# Reading substitutions in a minibinder against bacterial glutathione peroxidase

The target is a bacterial glutathione peroxidase: MSPACSAEPPPSSGAGAPGDQETTAMLYETEFTTITGDPLPFSQFRGQPVLVVNTASRCGYTPQYEGLQALWTKYRDAGLVVLGVPSNDFGGQEPGSEAEVKQFCEINYGVDFPLTSKTAVTGTGRHPFYAGAEDVLGEAARPKWNFHKILIGPDGQPVRAFPSSVKPSDDELVSEIETALKG

The starting minibinder is: NEEEEQEIRNKEFIEHAKDQVQIIKKLIEQVEAARNDKALFKEKAEMLENAIEDLIYLTKRNLQ

Predicted structure:
């Protein structure tokens, strides 16, 4: 009785840095955790555009949850995923537990799009999704405040980032979503 | 009840604005503390700018 496979990764010694031609595959290798503690591999969204938004409950932009829910409601059957990523990185504006965040979003804004666990989105300890998005889109992908948005295409490629002030209802964001749904 | 609802919204706005001012004050302290670290100074200054924009956004929504 032998293992069917004993694949071993090659040692990472001395090889030249990998190019970035595998950036979209790298995003599908990243994994979030849901706000309830379950695994959320990004690869489960393969074939679907994903709007990834870092969020906070005590921000001036927090009413954007309403617009994000509207996008989710309008486009979910066409394949859009809206993914909220709660983060305490900006101003400490998401101080509560995951349960408190989930309850806040549901009660105050009727949110039923998926939420991750509280996640670091800036700095050297940031979630690898954010490093991968920045490798493709440059500094524009780096969140500068709460409610920064990154659109990922159905092939896992970062398409475009939108600063906090761009509302979920803004034509430039909606147009990119509709384009990604066609592709 | 319309007058009561408006008073509640006004009170919530005031409390949120006070909290945002405290965040801005803390960011100013962080910018000052980073004055000898060019990259950290830029990072904290950008955060300060965004915290100010956040307050502006909050006030604009509460004037409509």
């Amino acid at each position: 009785m032998s293992p069917a496979c004993s694949a071993e990764p090659p040692p990472s010694s001395g090889a030249g840095a990998p190019g970035d031609q595998e950036t979209t595959a790298m995003l599908y290798e990243t994994e979030f955790t849901t706000i309830t503690g379950d695994p959320l591999p990004f690869s489960q969204f393969r074939g679907q555009p994903v709007l990834v938004v870092n969020t906070a409950s005590r921000c001036g932009y927090t009413p954007q949850y309403e617009g994000l829910q509207a996008l989710w409601t309008k486009y979910r059957d066409a394949g859009l995923v809206v993914l909220g990523v709660p983060s305490n990185d900006f101003g400490g504006q998401e101080p509560g537990s995951e349960a408190e965040v989930k309850q806040f979003c549901e009660i105050n804004y009727g949110v039923d799009f998926p939420l991750t666990s509280k996640t670091a989105v800036t700095g050297t300890g940031r979630h690898p999704f954010y490093a991968g998005a920045e490798d493709v889109l440059g500094e524009a992908a780096r969140p500068k405040w709460n409610f920064h948005k990154i659109l990922i295409g159905p092939d896992g490629q970062p398409v475009r980032a939108f600063p906090s002030s761009v509302k979920p209802s803004d034509d430039e964001l909606v147009s990119e979503i509709e384009t990604a749904l066609k592709g | 009840n319309e007058e009561e609802e408006q008073e509640i919204r006004n009170k919530e706005f005031i409390e949120h604005a006070k909290d945002q001012v405290q965040i801005i004050k803390k960011l100013i302290e962080q910018v000052e503390a980073a004055r000898n670290d060019k990259a950290l100074f830029k990072e904290k200054a950008e955060m300060l700018e965004n915290a100010i924009e956040d307050l502006i956004y909050l006030t604009k929504r509460n004037l409509q």

All structures and changes in binding described here are computed predictions, not measurements.

## D54F

Up, down or flat: where does binding go after D54F in the binder?

Prediction: Down, compared with the starting design, our reference. D54, on binder helix 2, touches target C59, Y61 and W145 and hydrogen-bonds to W145 and the G60 backbone. Phenylalanine's side chain cannot make those bonds, which may be why the variant has no reliable placement on the target.

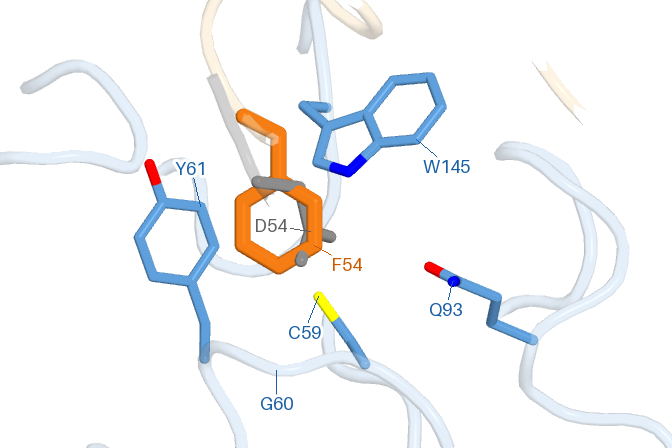
D54F, with the old side chain in gray, the new one in orange, and target C59, G60, Y61, Q93 and W145 in blue. Here and below, any dashes link polar atoms that lie close in one sampled model; a bond that most other predictions lack is treated as absent in the text.

## N50D

Is N50D bad news for binding?

Prediction: Yes, it is bad news. N50, on helix 2, rests against target K144 and W145 and hydrogen-bonds to the K144 backbone. With aspartate, the complex becomes uncertain. The two side chains are similar in size, so the added charge is a plausible cause.

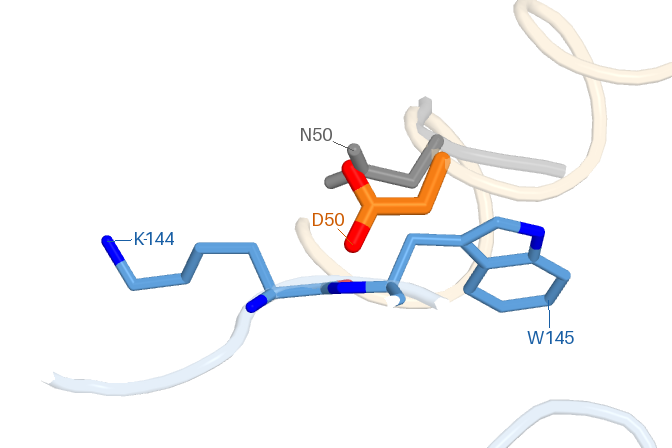
N50D, overlaid on the reference complex, with target K144 and W145.

## M47Q

Suppose we introduce M47Q. What happens to binding?

Prediction: Binding increases, and this variant becomes the reference. At this helix 2 position, both side chains lie against target F90 and W145, so the contacts do not explain the gain. Perhaps the site is exposed enough to suit a polar amide.

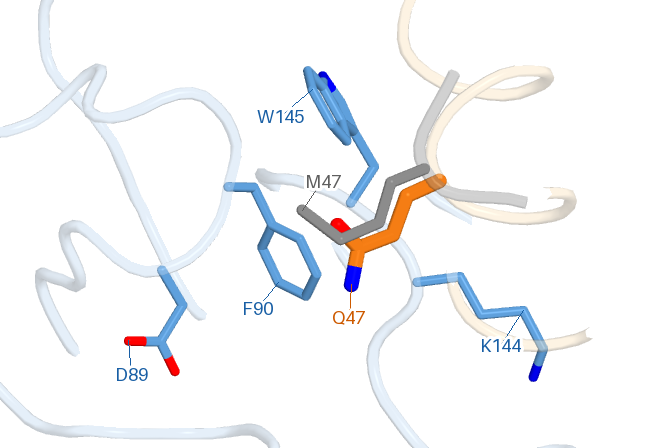
M47Q with target D89, F90, K144 and W145.

## A51K

Does A51K send binding up, send it down or leave it flat?

Prediction: Down, by a lot. A51 sets its methyl group, from helix 2, against target W145. A long, charged lysine probably cannot fit so close to the ring, and no dependable binding arrangement emerges.

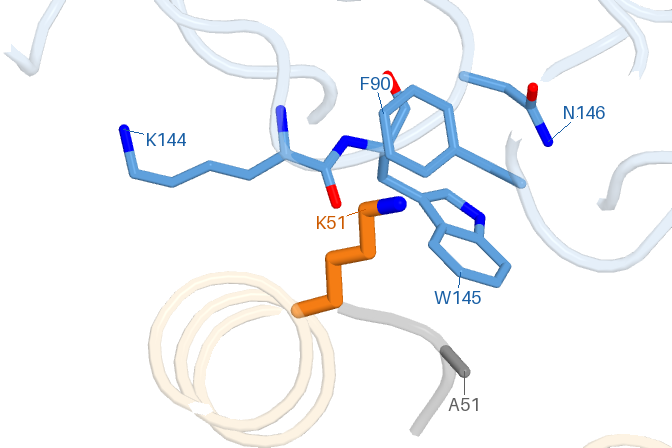
A51K, overlaid on the reference complex, with target F90, K144, W145 and N146.

## I23D

Would you call I23D bad news for binding?

Prediction: Yes, very bad news. I23, on helix 1, nestles against target loop residues G91 and Q93. The aspartate variant cannot be placed with confidence, likely because it trades a nonpolar contact for a charge that is costly to bury.

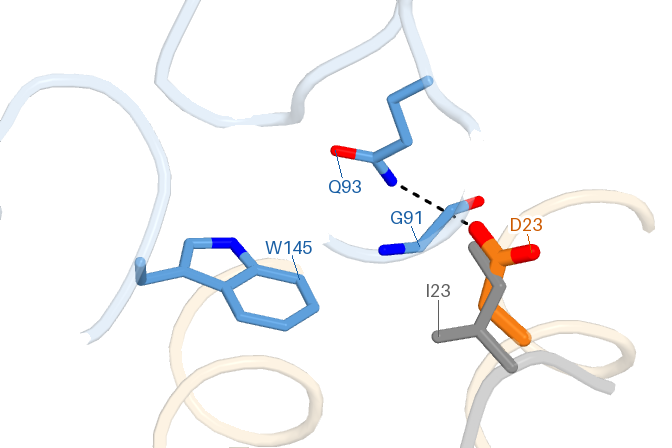
I23D with target G91, Q93 and W145.

## D54Q

If we make D54Q, what happens to binding?

Prediction: Binding decreases. Glutamine can form hydrogen bonds, yet the binder's position becomes unclear. The bonds from D54 to target W145 and the G60 backbone may depend on aspartate's shorter reach, its charge, or both.

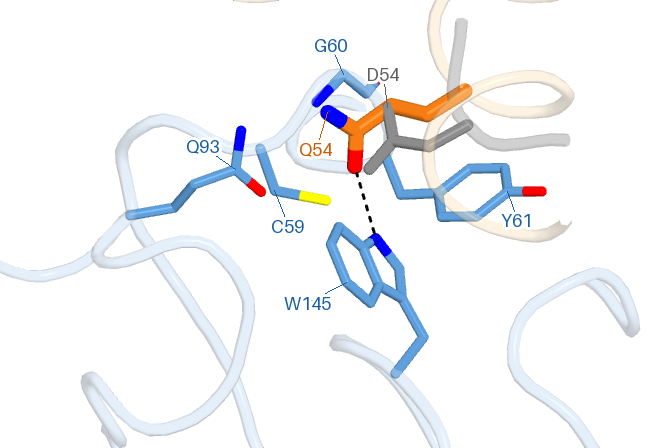
D54Q with target C59, G60, Y61, Q93 and W145.

## L27Y

Is binding up, down or flat after L27Y?

Prediction: Far down. L27, on helix 1, leans on target W145. Tyrosine brings a larger, rigid ring and a hydroxyl group, which may crowd that contact, and the variant yields no convincing complex.

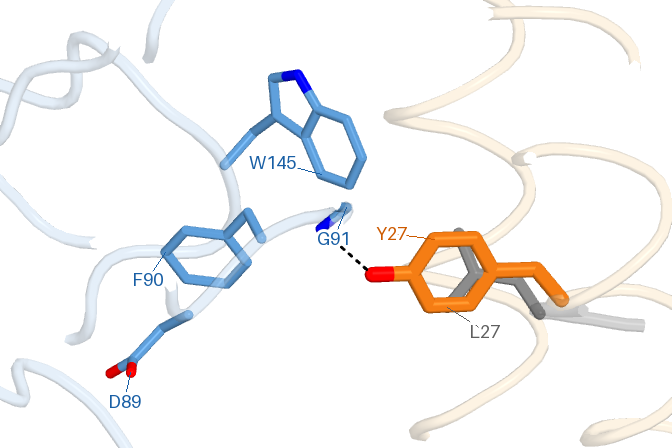
L27Y with target D89, F90, G91 and W145.

## L27A

Does L27A spell bad news for binding?

Prediction: Yes, it does. Alanine is probably too short to reach target W145 as leucine does, and where the binder sits is left in doubt. Avoiding bulk does not seem to be enough at this position.

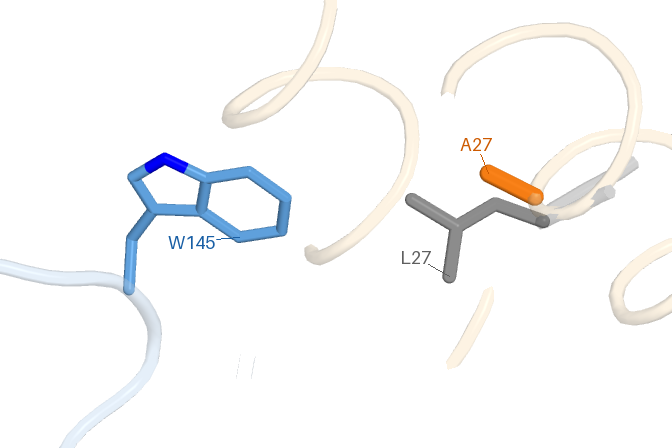
L27A with target W145.

## L27M

Say we introduce L27M. How does binding respond?

Prediction: Binding decreases. Methionine is nonpolar and close to leucine in size, but it too gives no trustworthy placement. Leucine's branched, less flexible shape may be what suits target W145.

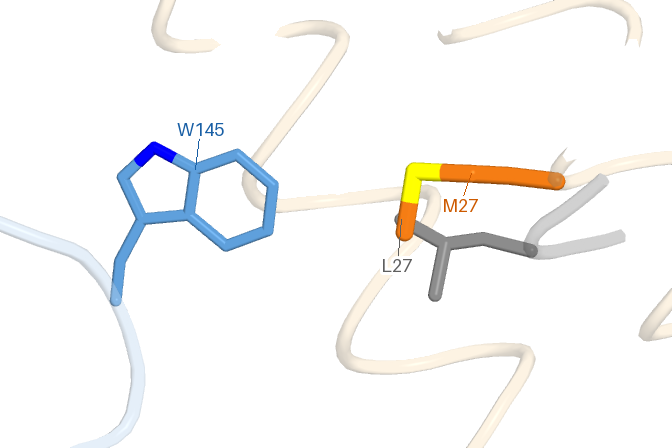
L27M with target W145.

## D54L

Up, down or flat: what does D54L do to binding?

Prediction: Sharply down. Leucine branches much as aspartate does, but its side chain cannot hydrogen-bond to target G60 or W145, and the complex is poorly defined. This suggests that binder position 54 needs polar chemistry as well as a suitable shape.

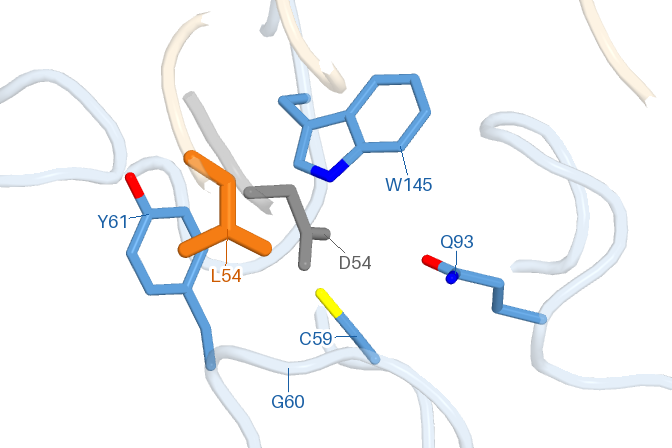
D54L with target C59, G60, Y61, Q93 and W145.

## Y57V

Is Y57V bad news for the binder's hold on the target?

Prediction: Yes, it is bad news. Y57, on helix 2, lies against target G60 and Y61. The valine variant has no clear binding position. Valine offers less surface and is a modest helix former, either of which could contribute.

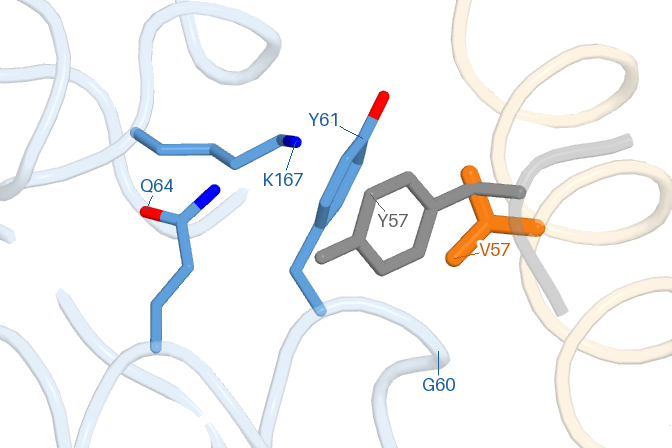
Y57V with target G60, Y61, Q64 and K167.

## E46D

What happens to binding if we introduce E46D?

Prediction: Binding increases, and E46D joins M47Q in the reference. E46, on helix 2, touches target K144 and forms a salt bridge with R142, but sits near the target's negatively charged E139. The shorter D46 keeps the K144 contact, stays near E139 and loses the salt bridge. These contacts do not account for the improvement.

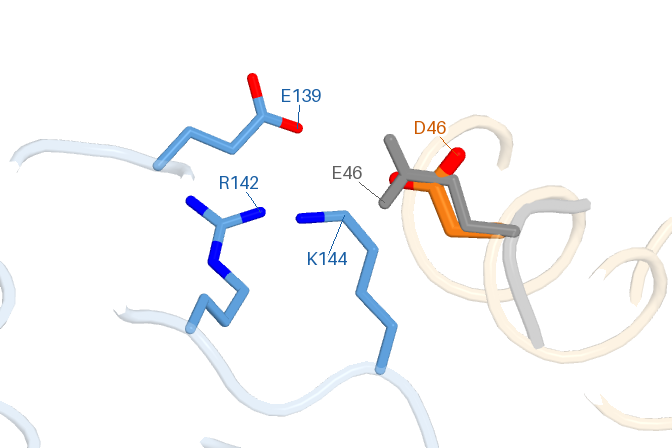
E46D with target E139, R142 and K144.

## E29K

After E29K, is binding up, down or flat?

Prediction: Up, so E29K is carried forward. Neither side chain at this helix 1 position makes lasting contact with the target. The charge reversal might act through the binder's own stability or longer-range electrostatics, but no direct interaction explains it.

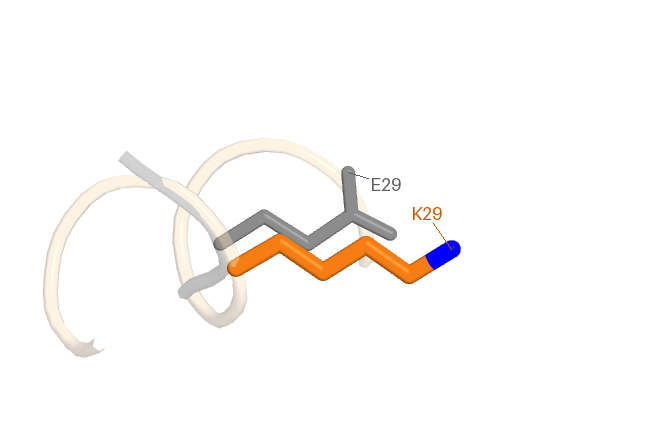
E29K, with no target residue near enough to be drawn.

## A51L

Should we expect A51L to be bad news for binding?

Prediction: Yes, very bad news. Leucine, like lysine earlier, replaces alanine's contact with target W145 and leaves the complex uncertain. Because leucine is uncharged, size is the likelier shared problem.

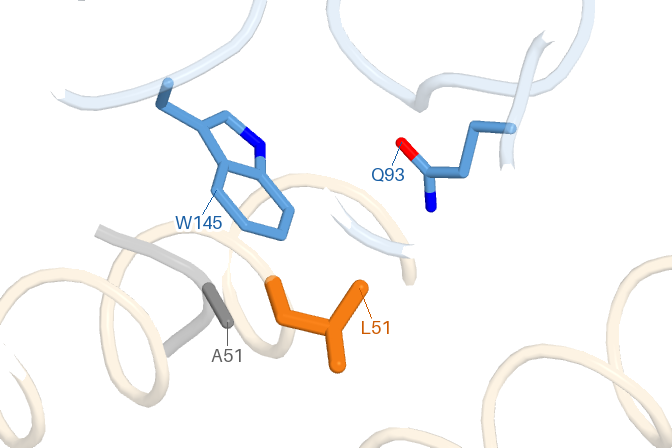
A51L with target Q93 and W145.

## L27A in the updated reference

Suppose we make L27A with E46D and E29K now in place. What happens to binding?

Prediction: Binding decreases greatly. Where L27 meets target W145, A27 has no persistent partner. Elsewhere, binder K42 loses a salt bridge with target E139, and binder Q47 leaves target F90. Binder D54 gains contact with target C59, and binder D46 is no longer close to the like-charged E139, but these changes evidently do not compensate. Leucine may help seat the wider interface.

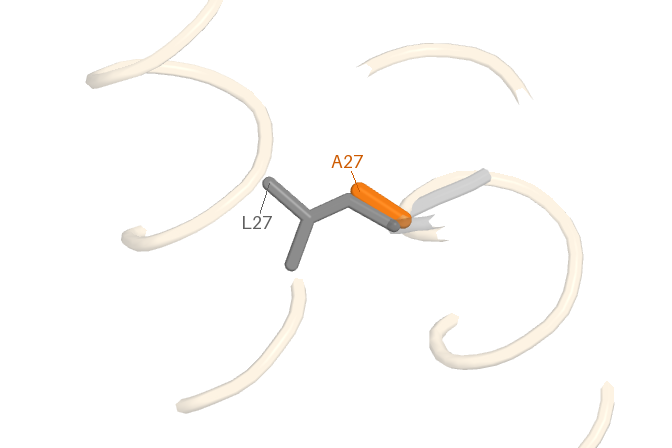
L27A, with the reference binder overlaid on the variant's position and no target residue near enough to be drawn.

## N50G and L58A

Up, down or flat: how does binding fare with N50G and L58A together?

Prediction: Up, and both substitutions enter the reference. Beforehand, binder N50 rests on target K144 and W145, and binder L58, also on helix 2, rests on target G60. The smaller G50 and A58 only graze those partners.

Meanwhile, binder H16 gains contact with target G60, binder I23 reaches target W145, and binder D46 forms a salt bridge with target K144. Binder Q47 loses its W145 contact, and binder R61 loses a hydrogen bond to the G60 backbone. Less bulk may let the helices settle into a better fit, though neither substitution can be credited alone.

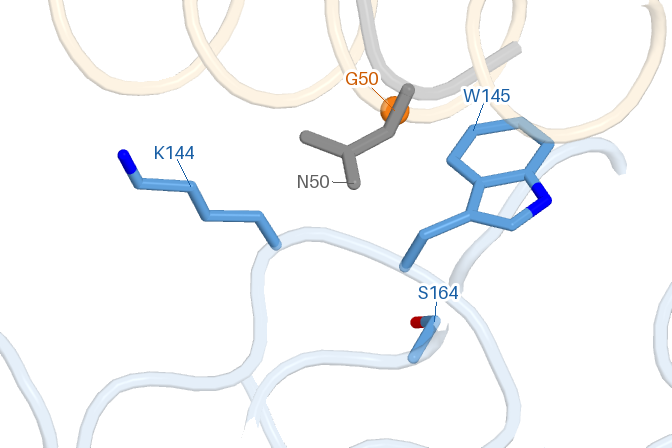
N50G with target K144, W145 and S164.

## I23S

Does I23S mean bad news for binding?

Prediction: Yes, very bad news. I23 now contacts target G91, Q93 and W145, whereas serine merely brushes G91. A new hydrogen bond from binder H16 to the target's G60 backbone does not make up the loss. Together with I23D, this points to a need for nonpolar bulk here.

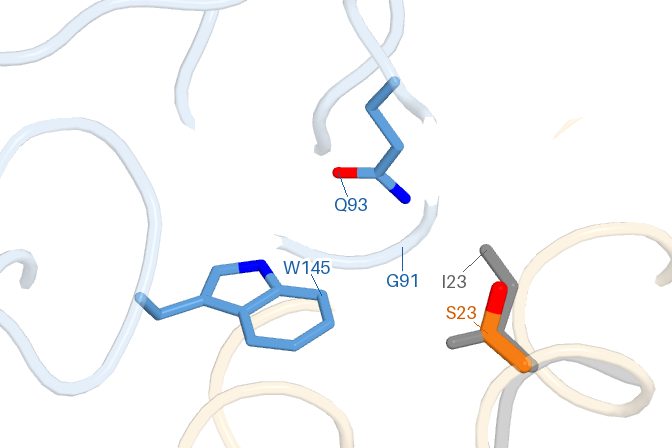
I23S with target G91, Q93 and W145.

## E49W

If we introduce E49W, what becomes of binding?

Prediction: Binding decreases. E49, on helix 2, only skims target K144, and tryptophan finds no stable contact. The contacts explain little, though losing a negative charge near that lysine may matter.

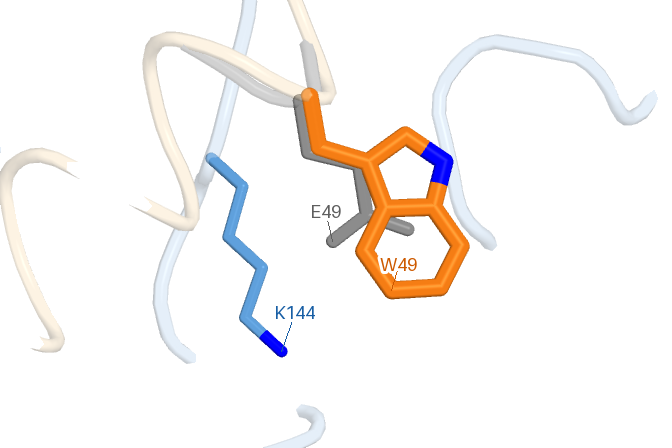
E49W with target K144.

## What this target wants from a binder

The best design of the series carries E29K, E46D, M47Q, N50G and L58A: NEEEEQEIRNKEFIEHAKDQVQIIKKLIKQVEAARNDKALFKEKADQLEGAIEDLIYATKRNLQ

It is predicted to bind far better than the starting design, and its interface is modelled with confidence.

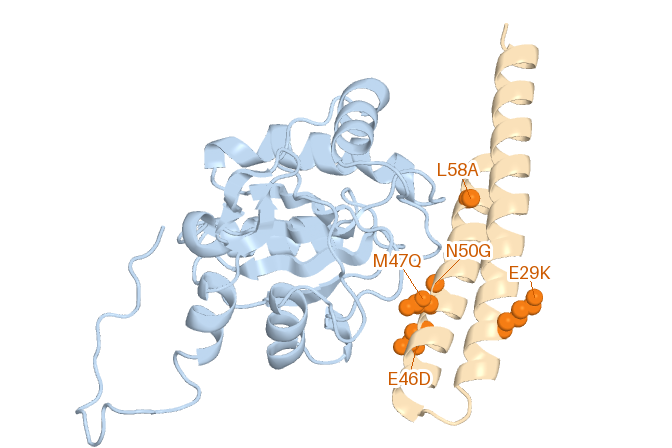
The whole final complex, with the target in pale blue, the binder in pale orange, and side chains that differ from the start as orange spheres.

The predictions favor a close nonpolar fit around target W145, supplied by binder I23, L27 and A51. Isoleucine at 23 does much better than small polar or charged residues. Leucine at 27 outperforms smaller, larger and more flexible replacements, and alanine at 51 appears to leave no room for bulk.

Beside that patch, the predictions favor aspartate at binder position 54, hydrogen-bonded to target W145 and the G60 backbone, and tyrosine at 57, against target G60 and Y61. Binder H16, Q20, K42 and R61 also contact the target, but their preferences are untested.

Elsewhere on the binder, the predictions favor glutamine at 47 beside target F90, aspartate at 46 near target K144, small residues at 50 and 58 as a pair, and lysine at 29, for reasons the contacts only partly reveal. They argue against aspartate at 50, tryptophan at 49 and, above all, crowding target W145, stripping away its nonpolar partners or giving up the hydrogen bonds of binder D54.